# A nanobody interface on the strands and loops of L-rhamnose mutarotase

A surface made of nonpolar side chains and exposed loop backbone poses a mixed chemical problem. A binder has to fit the nonpolar groups closely enough to displace water, while supplying hydrogen-bond partners for any peptide groups it buries. The site considered here, on L-rhamnose mutarotase from Sphingomonas, is of this kind, and the binder is a 112-residue nanobody (VHH). All structures and outcomes below are computed predictions rather than measurements.

Target sequence: MTRALFALDLDNDPELIAAYEARHAPGSVWPEIVHDIRQRGYREMEIWRVANRLVMLAEIVPEGLTPSAPELQPIIDQWESEMDAYQRPIASGSPKWLPMTRIFALDEQPAA

Starting nanobody sequence: EVQLVESGGGLVQAGGSLRLSCVASGIDINEFSQAWYRQPPGNERDWVATIFGDKPYSADSVKGRFTVSRDNAKNTLYLQMNSLEPEDTATYYCWDAFPNIWGQGTLVTVSS

Modelled complex:
Amino acid sequence: MTRALFALDLDNDPELIAAYEARHAPGSVWPEIVHDIRQRGYREMEIWRVANRLVMLAEIVPEGLTPSAPELQPIIDQWESEMDAYQRPIASGSPKWLPMTRIFALDEQPAA
Amino acid sequence: EVQLVESGGGLVQAGGSLRLSCVASGIDINEFSQAWYRQPPGNERDWVATIFGDKPYSADSVKGRFTVSRDNAKNTLYLQMNSLEPEDTATYYCWDAFPNIWGQGTLVTVSS
Repeated sequence: MTRALFALDLDNDPELIAAYEARHAPGSVWPEIVHDIRQRGYREMEIWRVANRLVMLAEIVPEGLTPSAPELQPIIDQWESEMDAYQRPIASGSPKWLPMTRIFALDEQPAA
Repeated sequence: EVQLVESGGGLVQAGGSLRLSCVASGIDINEFSQAWYRQPPGNERDWVATIFGDKPYSADSVKGRFTVSRDNAKNTLYLQMNSLEPEDTATYYCWDAFPNIWGQGTLVTVSS
């Protein structure tokens, strides 16, 4: 399994932040979106928030990710369009979810 | 704007070689998952090869003949195709798992 982390900002509006969280509550994410996430090779996925900053933690199968099935693309596009109302990309002209660089790993340190 | 542009396709005799390029713009190619797919005339799009981190994977039908690689300094994904066969004739597409986008494709025709 390979761990990956991503960052994304929300509009810094308490009502929009609360609505975004409600859209991700158990049972609220559209079943087709959950299915797509799993079939693409995500084994685990969590989204964490502090203030208006999100961090997504994902665990990806060793083979890497695969593209979405073509028949799912319309509903994926709709979900992403609805998420645009809440999300504010950290960097202009880049993907919304920015991959993060790991700068420290305890397991890579010498035994003490 | 984020996009992928393939090049290097063309007509080649069986037994020949080609190197396909996929240049990314609007994003930096990173250590996540990128892949090559191909669509033979009249058929569905088939997986060819994936690079995830620094590890390449390939379909059995091209193993030992095709090599996927990435040059982060040039922001480019490559597919080196050797020992080409007529059944390798297809439109070749690159795909980047993050932000989950496709290129427009480059046609490879292998004549007997």

Numbering is sequential along each chain and follows no antibody scheme. On the target, T2, A4, F6 and I60 lie in strands and R40 in a helix. One loop segment runs from V61 to S68, and another includes G93, S94, P95, W97 and P99. Each step makes one change to the parent, meaning the best design so far, and is judged against it.

## CDR1 and CDR3 near target P99 and L65

Step 1 is G26L, in CDR1, and the variant's predicted affinity stays about level with the parent's. Binder G26 only grazes target G93 and S94, and leucine grazes G93 alone. Elsewhere, binder F52 gains contact with target E63, without evident benefit. The added hydrocarbon apparently finds little to cover at this edge of the site, and glycine is kept.

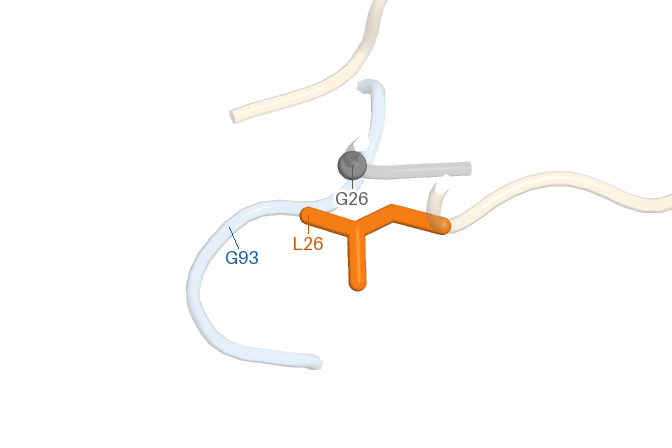
The G26L change beside target G93, with the old side chain in gray, the new one in orange and target residues in blue. Only one of the repeated predictions is pictured each time, with dashes for its possible hydrogen bonds; the description keeps to bonds found in a majority of the models.

Step 2 introduces F98V in CDR3, and the variant is predicted to associate with the target more readily than the parent does. Binder F98 lies against target F6, P95, W97, L98 and P99, whereas valine only brushes F6, W97 and P99. Binder N30 meanwhile comes to rest on target P99. The thinner contacts at position 98 do not themselves explain the gain, although a compact side chain may let the neighboring CDR1 settle more favorably. F98V is carried forward.

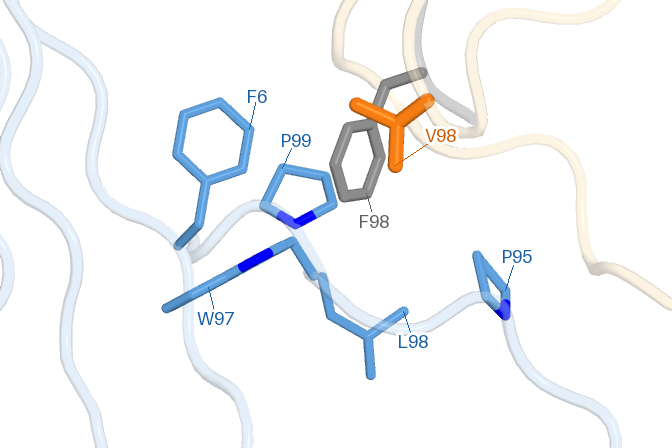
The F98V change with target F6, P95, W97, L98 and P99.

For step 3, A97Q in CDR3, the predicted outcome is a large loss of affinity. In the parent, binder A97 forms a hydrogen bond from its backbone to target R40 and sits against target L65. The variant cannot be placed reliably on the target, so its contacts are unknown. A long polar side chain may be hard to accommodate where a methyl group meets leucine. Alanine stays.

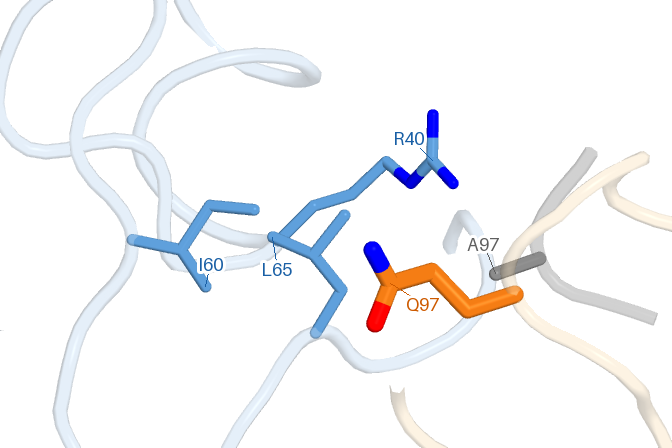
The A97Q change with target R40, I60 and L65.

Step 4 makes N30S in CDR1, and the variant's expected affinity falls below the parent's. Binder N30 rests on target P99, the contact that appears with F98V, while serine holds no persistent contact. The shorter side chain plausibly fails to reach the proline ring, and the change is dropped.

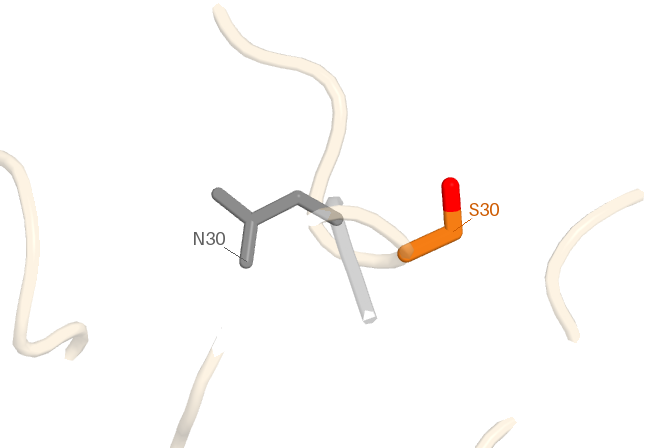
The N30S change, with the old binder superimposed on the new pose.

In step 5, the CDR3 variant A97I is predicted to associate far less readily than the parent. No dependable binding geometry emerges to compare with alanine's contacts at target R40 and L65. Isoleucine is ordinarily a good partner for leucine, so polarity alone is unlikely to explain the earlier glutamine result. Bulk, here branching right beside the backbone, is the more likely shared cause. The parent is unchanged.

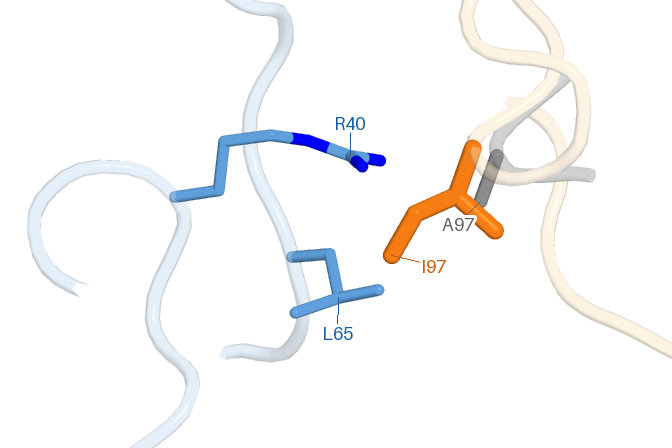
The A97I variant laid onto the earlier design's pose, with target R40 and L65.

Step 6 places A97R at the same position, and the computed result is again a large loss of affinity. The variant's position on the target is too uncertain to assign contacts. Arginine would bring a long, positively charged side chain to a residue whose backbone bonds to target R40. Charge repulsion could contribute, but crowding would also account for the two neutral replacements. A97 is retained.

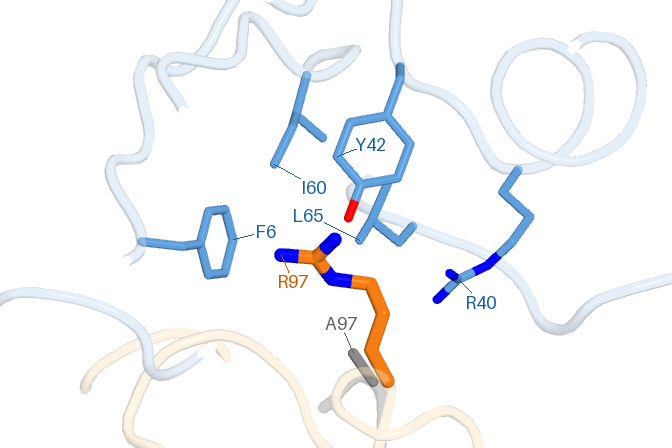
The A97R variant laid onto the earlier design's pose, with target F6, R40, Y42, I60 and L65.

Step 7 returns to CDR1 with G26A, whose predicted affinity remains close to the parent's. Alanine, like glycine, only skims target G93. The adjacent binder residue I27 loses its contact with target P95 at no clear cost, which suggests that this contact contributes little. The change is not adopted.

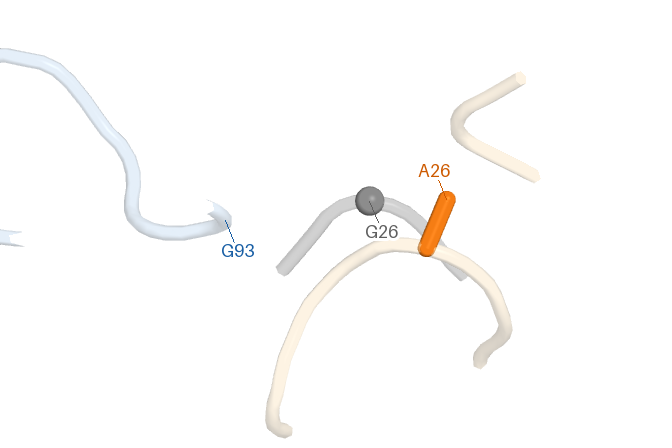
The G26A change beside target G93.

In step 8, the G26K variant is modelled as associating about as readily as the parent. Lysine keeps the same glancing contact with target G93, and its charged end can presumably remain in water. Small, bulky and charged replacements thus behave alike at position 26, as expected of a peripheral residue. Glycine remains.

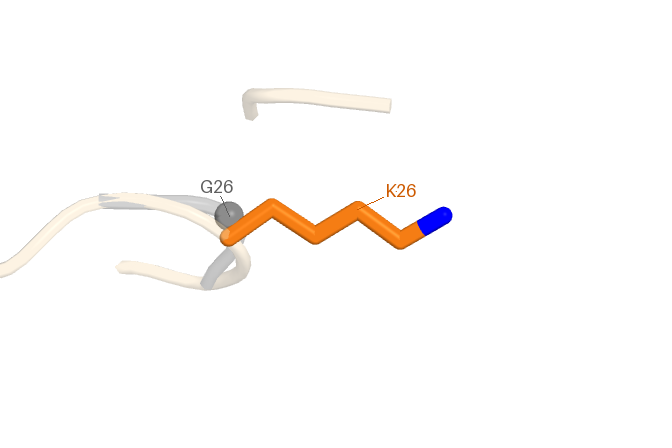
The G26K change, with the old binder superimposed on the new pose.

## CDR2 and CDR1 along the target's loops

For step 9, F52M in CDR2, the prediction is a loss of affinity. In the parent, binder F52 lies against target T2 and G64, while methionine makes only marginal contact with P62 and G64. Glycine leaves its backbone accessible, and a flat, rigid ring probably covers such a surface better than a flexible thioether chain does. Phenylalanine is kept.

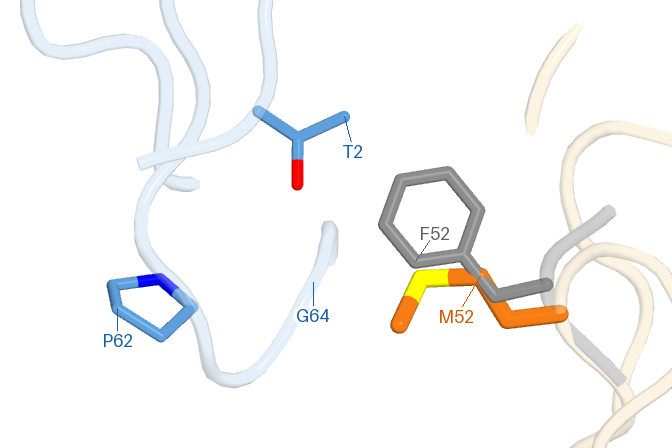
The F52M change with target T2, P62 and G64.

Step 10 is N30D in CDR1, and the variant's computed affinity drops below the parent's. Aspartate does not sustain the contact that asparagine makes with target P99. The two are nearly the same size, so reach cannot be the whole explanation at this position. A carboxylate is more costly to remove from water than an amide, and the serine and aspartate results together suggest that both length and neutrality matter beside the proline. N30 stays.

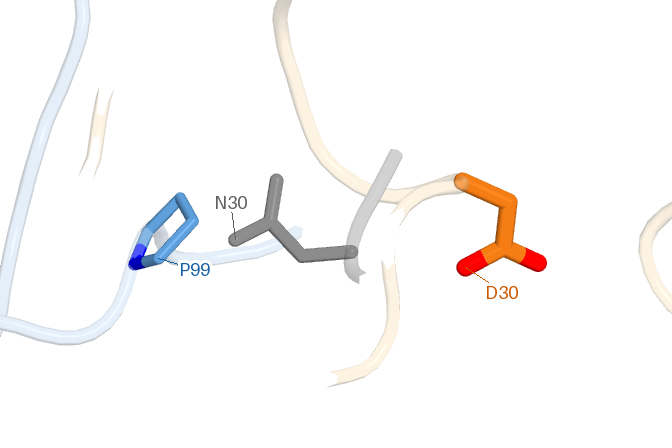
The N30D change beside target P99.

Step 11 introduces S33Q in CDR1, giving a variant expected to associate more readily than the parent. Binder S33 bonds to the backbone of target L65 in the starting design but has no stable contact in the current parent. Glutamine makes a hydrogen bond to that backbone and also lies along target G64 and L65. Its extra length probably spans the gap to the loop, offering both a polar partner and some packing surface. S33Q is carried forward, making the parent S33Q+F98V.

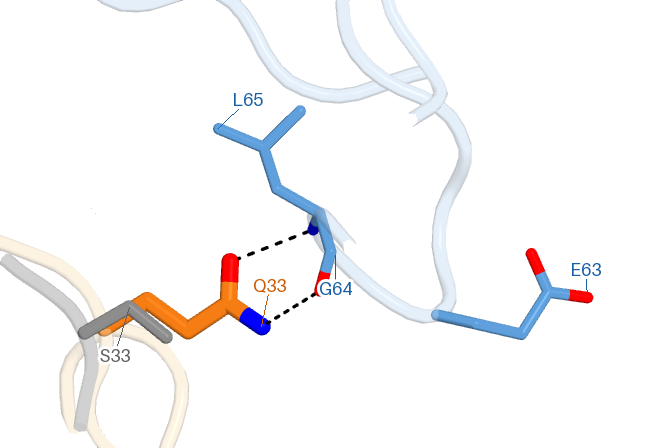
The S33Q change with target E63, G64 and L65.

For step 12, G53Q in CDR2, the predicted outcome is essentially no change in affinity. Binder G53 has no lasting contact with the target, and glutamine just reaches target T2 and R3. Unlike the glutamine at position 33, it shows neither firm packing nor a hydrogen bond to the target, which may be why it adds nothing. The parent keeps glycine.

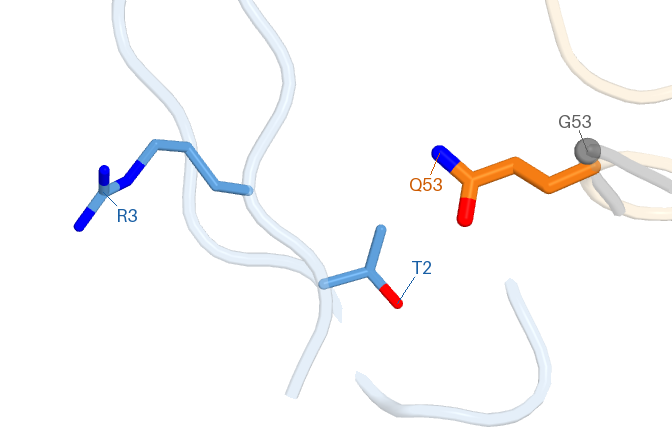
The G53Q change with target T2 and R3.

## CDR3 beside target R40

Step 13 makes A97Y in CDR3, and the variant's predicted affinity sinks far below the parent's. Tyrosine contacts target F6, L65 and P99, but alanine's backbone hydrogen bond to target R40 is no longer seen.

Contacts also shift elsewhere. Binder F52 gains target I60 and loses E63, binder V98 gains target P95 and loses F6, binder Y57 bonds to the backbone of target P62, and binder F32 loses target A4. The ring seems to fit only by displacing its surroundings, consistent with the limited room inferred from glutamine, isoleucine and arginine. The change is discarded.

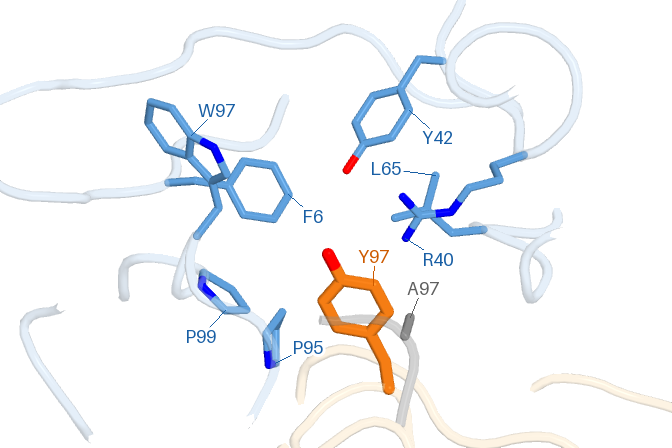
The A97Y change with target F6, R40, Y42, L65, P95, W97 and P99.

## The CDR2 rim

In step 14, the CDR2 variant D54E is predicted to associate about as readily as the parent. Neither aspartate nor glutamate makes a consistent contact with the target. Lengthening the side chain by one methylene while preserving its charge presumably leaves the interface undisturbed. D54 is retained.

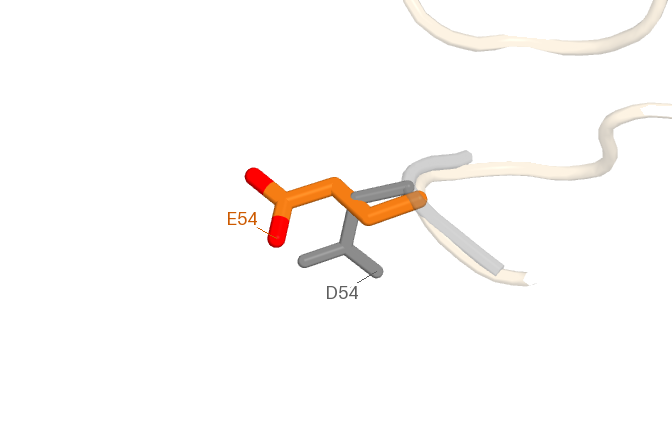
The D54E change in close-up.

For step 15, Y57S in CDR2, the computed outcome is a gain of affinity. In the starting design, binder Y57 bonds to the backbone of target P62 and rests on E63, but in the current parent it only grazes P62. Serine has no persistent target contact, so no new interaction explains the gain. One possibility is that a large, poorly engaged ring hinders the fit of this loop. Y57S is carried forward.

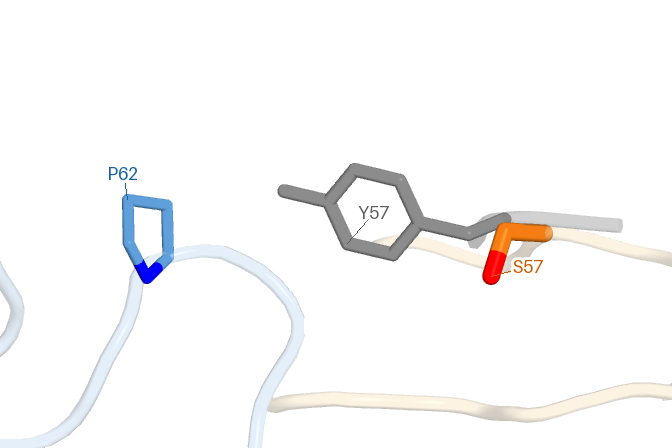
The Y57S change beside target P62.

## CDR1 on the nonpolar strand surface

Step 16 is F32M in CDR1, and the variant's expected affinity falls below the parent's. Binder F32 contacts target A4, F6, I60, L65 and P99, bridging the strands and both loop segments. Methionine only brushes A4 and I60, and binder V98 also loses its contact with target P99. As at position 52, hydrophobicity alone seems insufficient, and the breadth and rigidity of the ring probably matter. F32 stays.

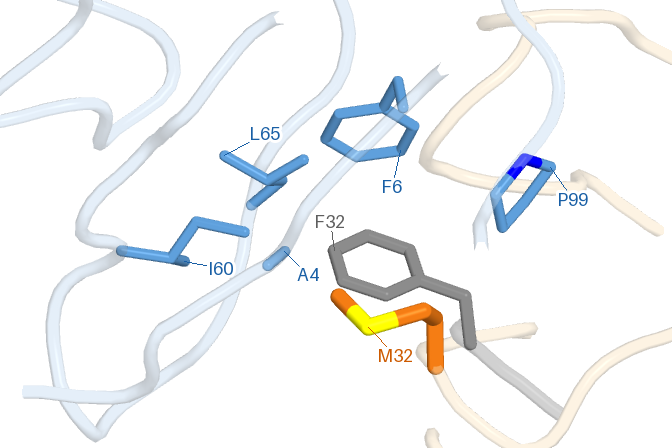
The F32M change with target A4, F6, I60, L65 and P99.

## The assembled interface

The best design overall is S33Q+Y57S+F98V. It is predicted to bind far better than the starting nanobody, and its modelled interface is of moderate confidence.

Final nanobody sequence: EVQLVESGGGLVQAGGSLRLSCVASGIDINEFQQAWYRQPPGNERDWVATIFGDKPSSADSVKGRFTVSRDNAKNTLYLQMNSLEPEDTATYYCWDAVPNIWGQGTLVTVSS

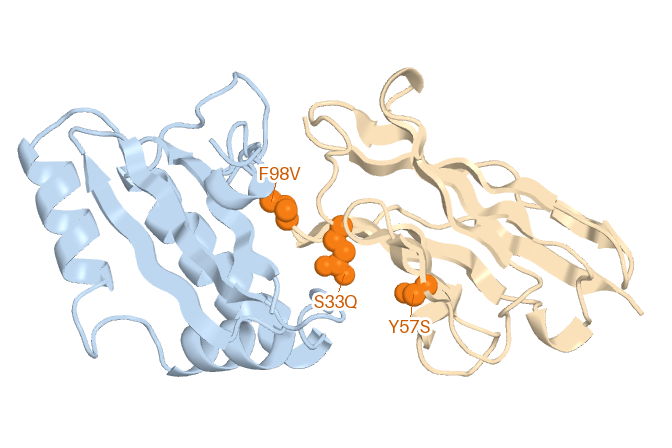
The whole final complex, with the target in pale blue, the binder in pale orange and side chains that differ from the start as orange spheres.

The predictions favor a binder with aromatic rings at two positions: F32 on the nonpolar patch around target A4, F6 and I60, and F52 against target T2, E63 and G64. They also favor neutral amides at two others, with N30 resting on target P99 and Q33 reaching the backbone of target L65. In CDR3, they favor alanine at position 97, beside target L65 and bonded through its backbone to R40, and a compact valine over phenylalanine at 98. Binder Y37, W95 and W102 gather around target P67, binder P99 meets target P95, and binder N100 contacts target R40 and bonds to S68, although no step tests these residues.

The changes to avoid, by the same predictions, are above all a larger side chain at position 97, and also methionine for the ring at 32 or 52 and serine or aspartate at 30. At the rim, the substitutions tried at 26, 53 and 54 make little difference, while position 57 is better served by a small serine than by a loosely engaged tyrosine.